# Designing a minibinder against an Aspergillus cupin

The target is a cupin type-1 domain-containing protein from Aspergillus.

Target sequence: MGVFTLLSFLSLSSSVLAAPSQNQNKHLAATAIVNTPDNKSSAFQCWQINTPFDAATLDGTAAGAMNLALADVSKVNYVVRPPHEEYELHNAPNAQIVVYLSGSINITVPTKPEQQSFILGGGHGLFFAMDTEGEGHYATYPSDEQTVGLMIPLKDGKAPEHVVLDDKPCGTTSSIV

Starting binder sequence: NMAGLSPDERKAAIKEHARIRRPLIAALRFFQALDEEKPGNPETEAAIAELKQQIKELNQGLV

The predicted pose of the binder on its target:
Amino acid sequence: MGVFTLLSFLSLSSSVLAAPSQNQNKHLAATAIVNTPDNKSSAFQCWQINTPFDAATLDGTAAGAMNLALADVSKVNYVVRPPHEEYELHNAPNAQIVVYLSGSINITVPTKPEQQSFILGGGHGLFFAMDTEGEGHYATYPSDEQTVGLMIPLKDGKAPEHVVLDDKPCGTTSSIV
Amino acid sequence: NMAGLSPDERKAAIKEHARIRRPLIAALRFFQALDEEKPGNPETEAAIAELKQQIKELNQGLV
């Protein structure tokens, strides 16, 4: 009379935590025009900024965006250039962030003239101009429209911490990698 | 200030900038080489600082 079968309940608790947001691993990469170590010439580098997007706790209206506190700055200059200008050798007047909003610029350096940096204004139009000394660089403005940009001196000439990905322009002037 | 200049006047102003800049760069390189050979001379340091400031002012509004 009455065999009670012990029902063993196998409880499989599967807690798969969502992987951290890939935003925590993304970095800004941007072209930089720098002085050579001897300060005599200008050269291109491709920088990756050490601080990742969303590296810090976000406050206020930045929630839900990819955010980067890129650099401390001292001024923002709004500059408009006529089309088709061709400039002789010159230097950045300050260590500065440059953001082109529209138009285009092509930059070359005498030491490696094959390394053209063509910068199209818009979402990828940010670069660093750091070559305040030495031989300098050339700039041409090949667009048929005005080239509009922001020249943004870095506070105390201090670039954000970075690694050098390559000794040439980035393929895209600025991007998220 | 190049506002209101014709295209040819702007090209001339660009060439004039280059003409002024070249001797300033050459002078800066000379004093930097002198400072490397004999560091700590206050007159050499003052010349370097003055030339850097003149070049900075000359380059205003450029990238």
């Amino acid at each position: 009379m009455g065999v009670f079968t012990l029902l063993s309940f196998l409880s499989l608790s599967s807690s798969v935590l969502a992987a951290p947001s890939q935003n925590q691993n993304k970095h800004l990469a941007a072209t930089a025009i720098v002085n050579t170590p001897d300060n005599k010439s200008s050269a291109f580098q491709c920088w990756q900024i050490n601080t990742p997007f969303d590296a810090a706790t976000l406050d206020g209206t930045a929630a839900g965006a990819m955010n980067l506190a890129l650099a401390d700055v001292s001024k923002v200059n709004y500059v408009v250039r006529p089309p088709h200008e061709e400039y002789e050798l010159h230097n950045a007047p300050n260590a500065q962030i440059v953001v082109y909003l529209s138009g285009s610029i092509n930059i070359t350096v005498p030491t490696k003239p094959e390394q053209q940096s063509f910068i199209l204004g818009g979402g990828h139009g940010l670069f660093f101009a750091m070559d305040t000394e030495g031989e300098g660089h050339y700039a041409t403005y090949p667009s048929d429209e005005q080239t509009v940009g922001l020249m943004i001196p870095l506070k105390d000439g201090k670039a954000p911490e970075h690694v050098v990905l390559d000794d040439k322009p980035c393929g895209t002037t600025s991007s998220i990698v | 200030n190049m506002a209101g200049l014709s295209p040819d006047e702007r090209k001339a102003a660009i060439k004039e900038h280059a003409r002024i800049r070249r001797p300033l760069i050459a002078a800066l390189r000379f004093f930097q080489a002198l400072d490397e050979e004999k560091p700590g001379n206050p007159e050499t340091e003052a010349a370097i600082a003055e030339l850097k400031q003149q070049i900075k002012e000359l380059n205003q509004g450029l990238v």

Every structure and binding outcome described here comes from computational prediction, not from measurement.

## The two ends of the binder

Design 1. Engineered into the starting binder, M2F and F30K tighten predicted binding. In the binder's N-terminal loop, M2 rests against target Y87, whereas F2 lies on target V80, R81, P82 and Q146, a patch that plausibly suits a flat ring. Position 30, in helix 1, makes no lasting contact either way. The contacts point to F2, though its effect is not isolated. This design becomes the running best.

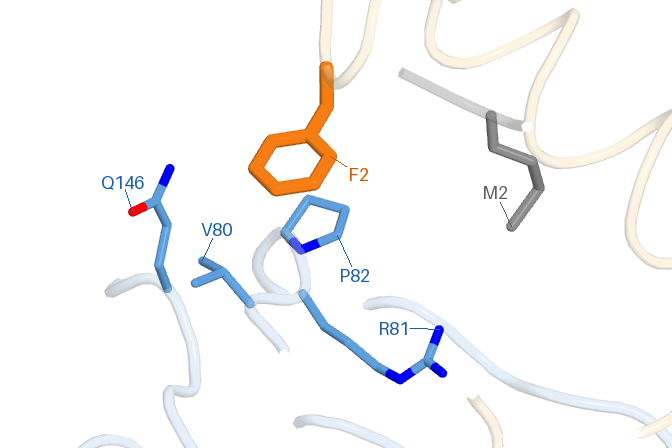
M2F beside target V80, R81, P82 and Q146, with the old side chain gray, the new one orange and target residues blue. Only one of the repeated predictions is pictured each time, with dashes for its possible hydrogen bonds; the description keeps to bonds found in a majority of the models.

Design 2. Together, F2I and V63N push predicted binding downward. I2 leaves the P82 patch for target Y87. At the binder's C-terminus, V63 packs against target V98, Y100 and M151 and hydrogen-bonds through its backbone to H137, but polar N63 touches only P93. New salt bridges elsewhere apparently cannot offset the lost packing, and the pair is dropped.

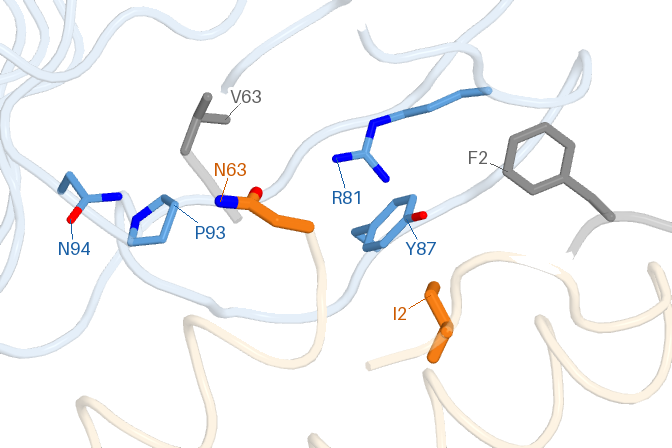
F2I and V63N with target R81, Y87, P93 and N94.

## The helices and the N-terminal loop

Design 3. Against the running best, the P23V and I25M variant wins on predicted affinity. Both positions lie in helix 1. Residue 23 has no regular contact before or after, while I25 grazes target N91 and G134 and M25 grazes only G134. The contacts do not explain the gain, although removing a proline may steady the helix. Both substitutions are kept.

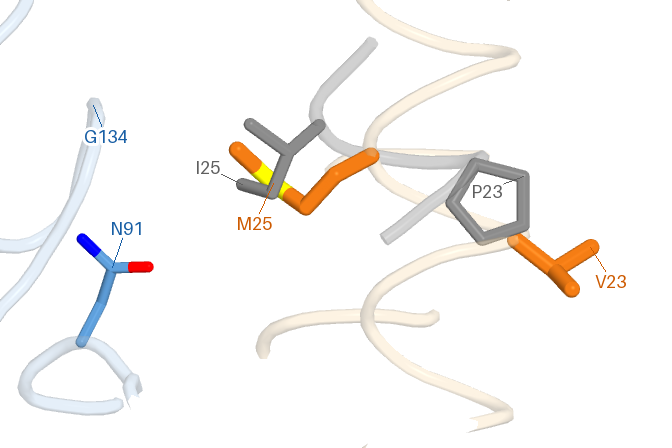
P23V and I25M with target N91 and G134.

Design 4. Predicted binding strength for the F2M and M25H variant seems far lower than for the running best. M2 gives up target V80, R81 and P82 and returns to Y87, while H25 only brushes N91 and G134. Losing the ring is a plausible cause, but the more polar histidine may contribute. Neither is kept.

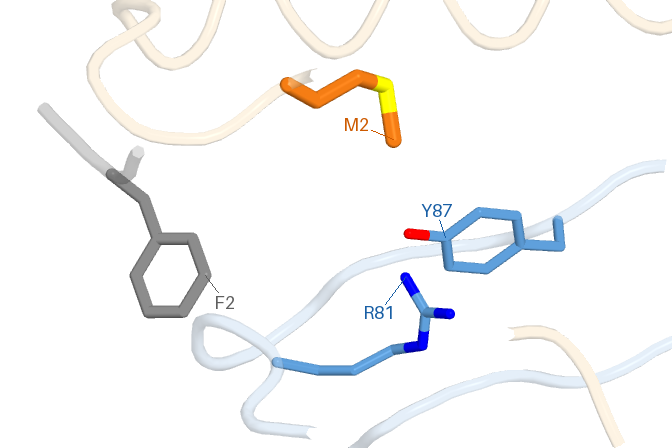
F2M with target R81 and Y87.

Design 5. With F2M and N59F, the modelled interface is likely worse than that of the running best. M2 again leaves the P82 patch, this time scarcely reaching Y87. In helix 2, N59 lies against target P93, whereas F59 lies against H90, and binder R21 loses its hydrogen bond to the target's L89 backbone. Either substitution could be responsible, and both are discarded.

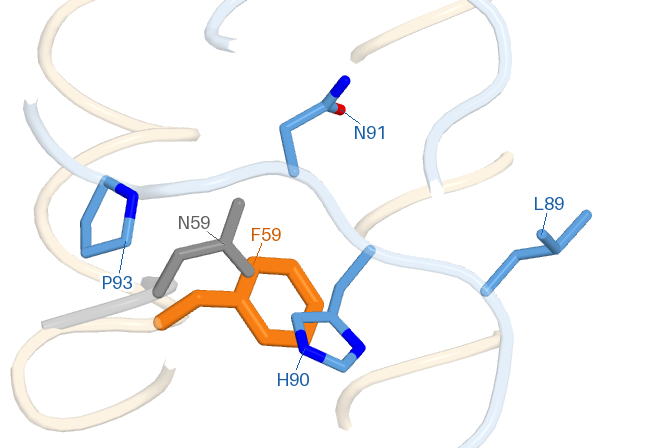
N59F with target L89, H90, N91 and P93.

Design 6. Introduced into the running best, R21Y strengthens predicted binding. From helix 1, R21 packs against target L89 and H90 and hydrogen-bonds to N91 and the backbones of L89, G134 and E135. Y21 extends the packing to N91 and trades the L89 backbone bond for one to the N91 backbone. Binder N59 also gains a hydrogen bond to N91. A rigid ring tipped with a hydroxyl seems to suit these loops better than a flexible, charged chain. Y21 is carried forward.

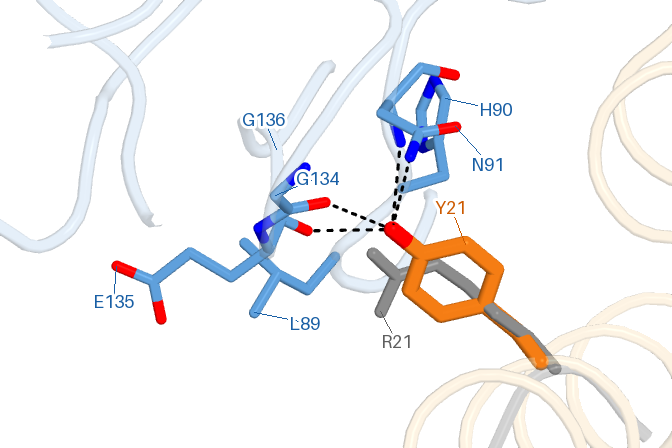
R21Y among target L89, H90, N91, G134, E135 and G136.

## Helix 2 and the C-terminal tail

Design 7. In combination, K56F and V63W drive predicted binding sharply downward. In the running best, binder K56 rests on target P93, and V63 nestles against target V98, I105 and F127. The variant cannot be placed reliably, so its contacts are unknown. Tryptophan may be too large for the valine's site. The pair is dropped.

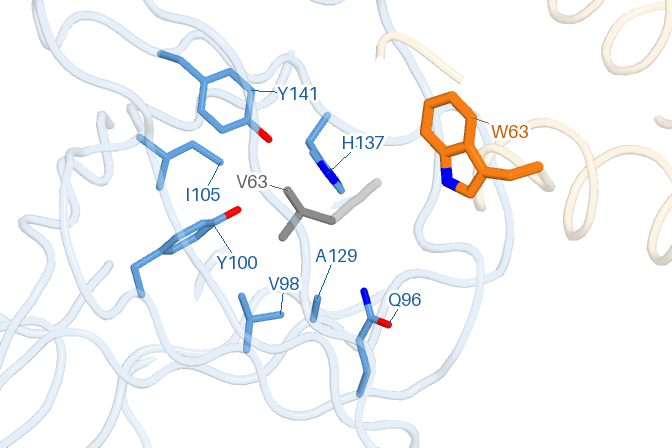
V63W, laid onto the earlier pose, with target Q96, V98, Y100, I105, A129, H137 and Y141.

Design 8. Compared with the running best, the A18Y and N59I variant loses heavily on predicted affinity. Small A18, in helix 1, sits against target E88, where tyrosine may not fit. Isoleucine cannot make the side-chain hydrogen bonds that N59 offers target N91. No dependable pose emerges to test either explanation, and neither substitution stays.

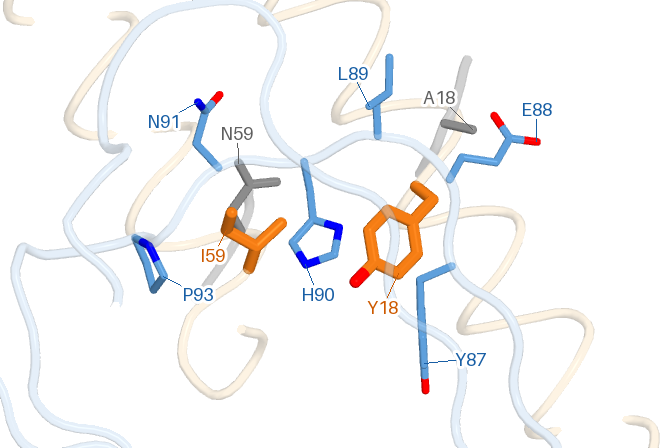
A18Y and N59I with target Y87, E88, L89, H90, N91 and P93.

Design 9. Binding for the N59F and V63I variant is predicted to be much weaker than for the running best. Phenylalanine removes the amide that bonds to target N91, and isoleucine adds a carbon at the hydrophobic site by I105 and F127. The placement is again uncertain, so even the conservative V63I cannot be judged separately. Both are set aside.

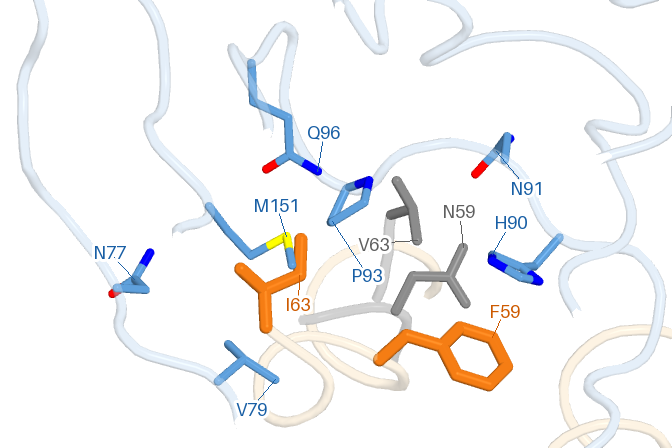
N59F and V63I, laid onto the earlier pose, with target V79, H90, N91, P93, Q96 and M151.

Design 10. With K52R and L62M, the computed interface is likely better than that of the running best. In helix 2, R52 keeps the lysine's salt bridge to target E133 and adds packing against it, perhaps through its broad guanidinium group. In the tail, M62 matches leucine's packing on target Y87 and H90 and its backbone bond to Q96. Binder V63 loses touch with V98. The credit cannot be divided, and both substitutions are carried forward.

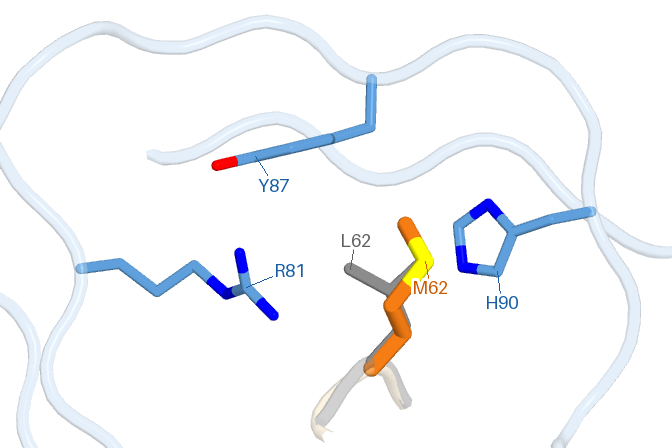
L62M with target R81, Y87 and H90.

## Around target R81 and the neighboring loops

Design 11. Built into the running best, R10F and G61M greatly loosen predicted binding. R10, in helix 1, sits near the like charge of target R81, but also packs against P82 and forms a salt bridge with E85, which phenylalanine cannot do. G61, in the tail, bonds through its backbone to R81 and may need glycine's flexibility. Without a trustworthy pose these remain inferences. The pair is dropped.

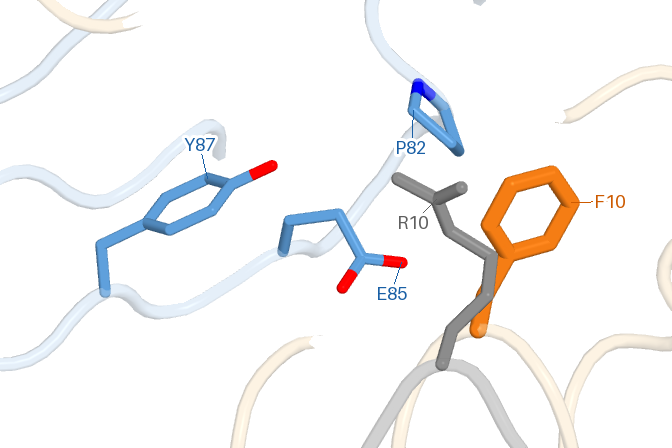
R10F with target P82, E85 and Y87.

Design 12. On its own, Y21R pushes predicted binding steeply downward. Arginine retains several hydrogen bonds but loses the packing on target N91 and the bond to its backbone. Binder F2 also moves from the P82 patch to Y87, suggesting that Y21 helps position the whole binder. This reversal agrees with design 6, and Y21 stays.

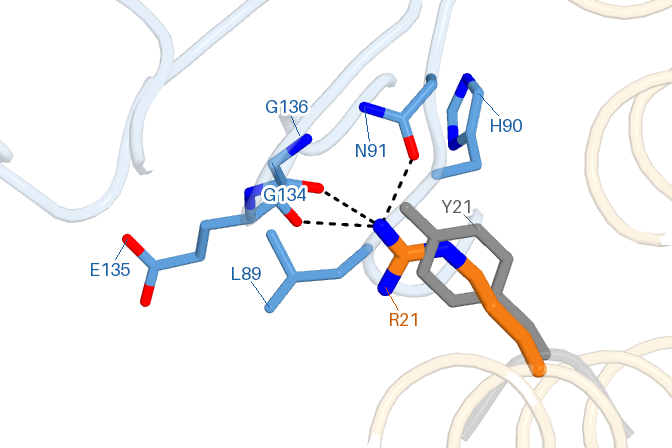
Y21R among target L89, H90, N91, G134, E135 and G136.

Design 13. Against the running best, the F2S and K56E variant loses badly on predicted affinity. Small, polar S2 holds none of the ring's contacts with target V80, R81, P82 and Q146. E56 still lies on target P93 and adds a hydrogen bond to N94. The vacated patch is the more visible loss, though the charge reversal may matter too. Neither is kept.

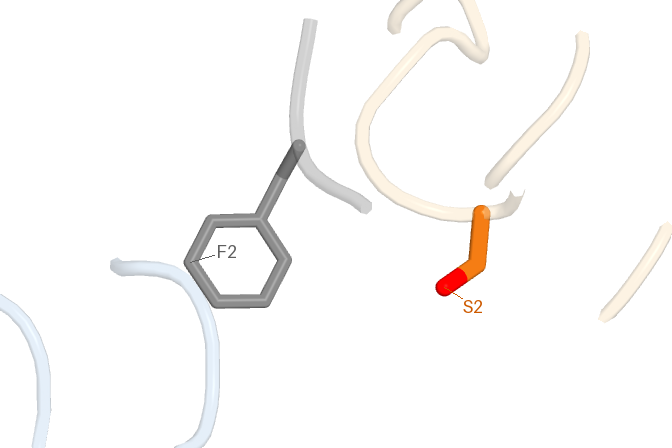
F2S, with no target residue close enough to be drawn.

Design 14. Predicted binding strength for the Q60I and G61Y variant seems far below that of the running best. In the tail, I60 skims target P93 and N94 just as glutamine does, and Y61 preserves the backbone bond to R81. The contacts leave the large drop unexplained, though replacing glycine may strain the tail. Both are discarded.

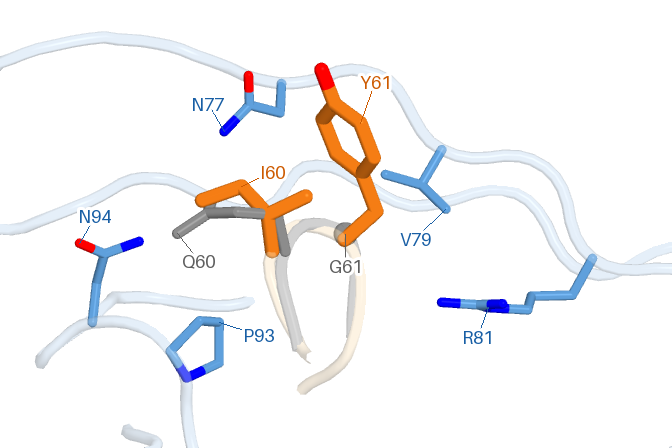
Q60I and G61Y with target N77, V79, R81, P93 and N94.

## The face of helix 2

Design 15. With R52K and K56W, the modelled interface is likely worse than that of the running best. K52 keeps the salt bridge to target E133 but loses arginine's packing. W56 stays on target P93 and adds hydrogen bonds to its backbone and to N94, so extra bonds do not guarantee a better prediction. The pair is dropped.

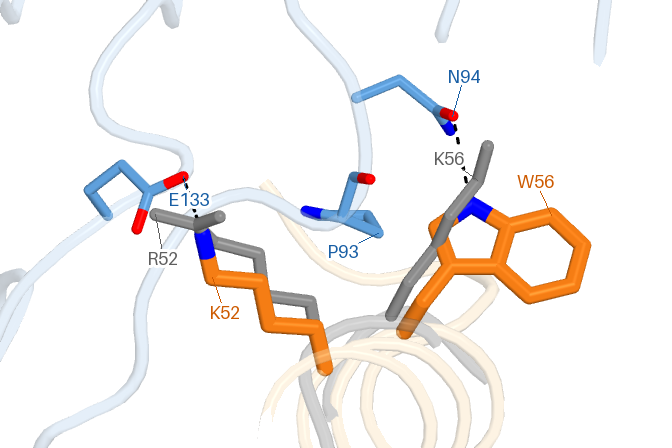
R52K and K56W with target P93, N94 and E133.

Design 16. Engineered into the running best, K56E and N59Y markedly weaken predicted binding. K56E reverses the charge beside target P93, and N59Y puts a bulky ring where a compact amide bonds to N91. No reliable pose shows which matters more, and neither is kept.

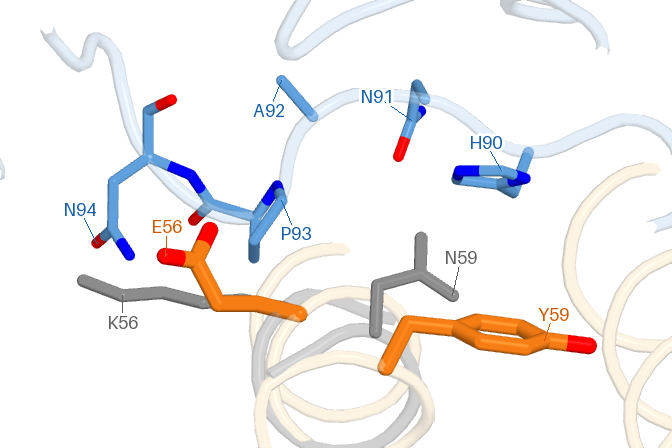
K56E and N59Y, laid onto the earlier pose, with target H90, N91, A92, P93 and N94.

## What the target wants from a binder

The overall best is design 10, carrying M2F, R21Y, P23V, I25M, F30K, K52R and L62M. It is predicted to bind far better than the starting binder, with a confidently modelled interface.

Final binder sequence: NFAGLSPDERKAAIKEHARIYRVLMAALRKFQALDEEKPGNPETEAAIAELRQQIKELNQGMV

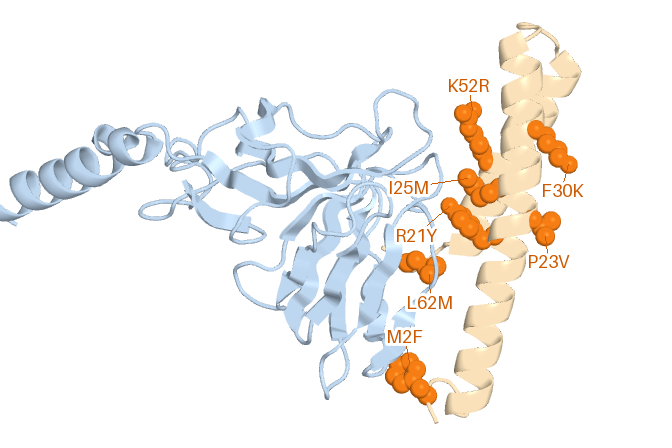
The final complex, with the target pale blue, the binder pale orange and side chains that differ from the start as orange spheres.

The predictions most clearly favor tyrosine at binder position 21, packing and hydrogen-bonding between the target's L89–N91 and G134–E135 loops. The other preferences rest on paired substitutions or retained contacts. They favor phenylalanine at 2 on the V80–P82 patch, arginines at 10 and 52 opposite target E85 and E133, and asparagine at 59 bonding to target N91. In helix 1, I14 and A18 provide packing against target Y87 and E88. The tail does best with glycine at 61, methionine at 62 against target Y87 and H90, and a compact valine at 63 against target I105 and F127.

The predictions argue against removing the ring at 2 or 21, putting hydrophobic or aromatic residues at 59, and adding bulk at 18 or 61. Every design that replaces R10, K56 or V63 also fares worse, though always with a second substitution that may share the responsibility.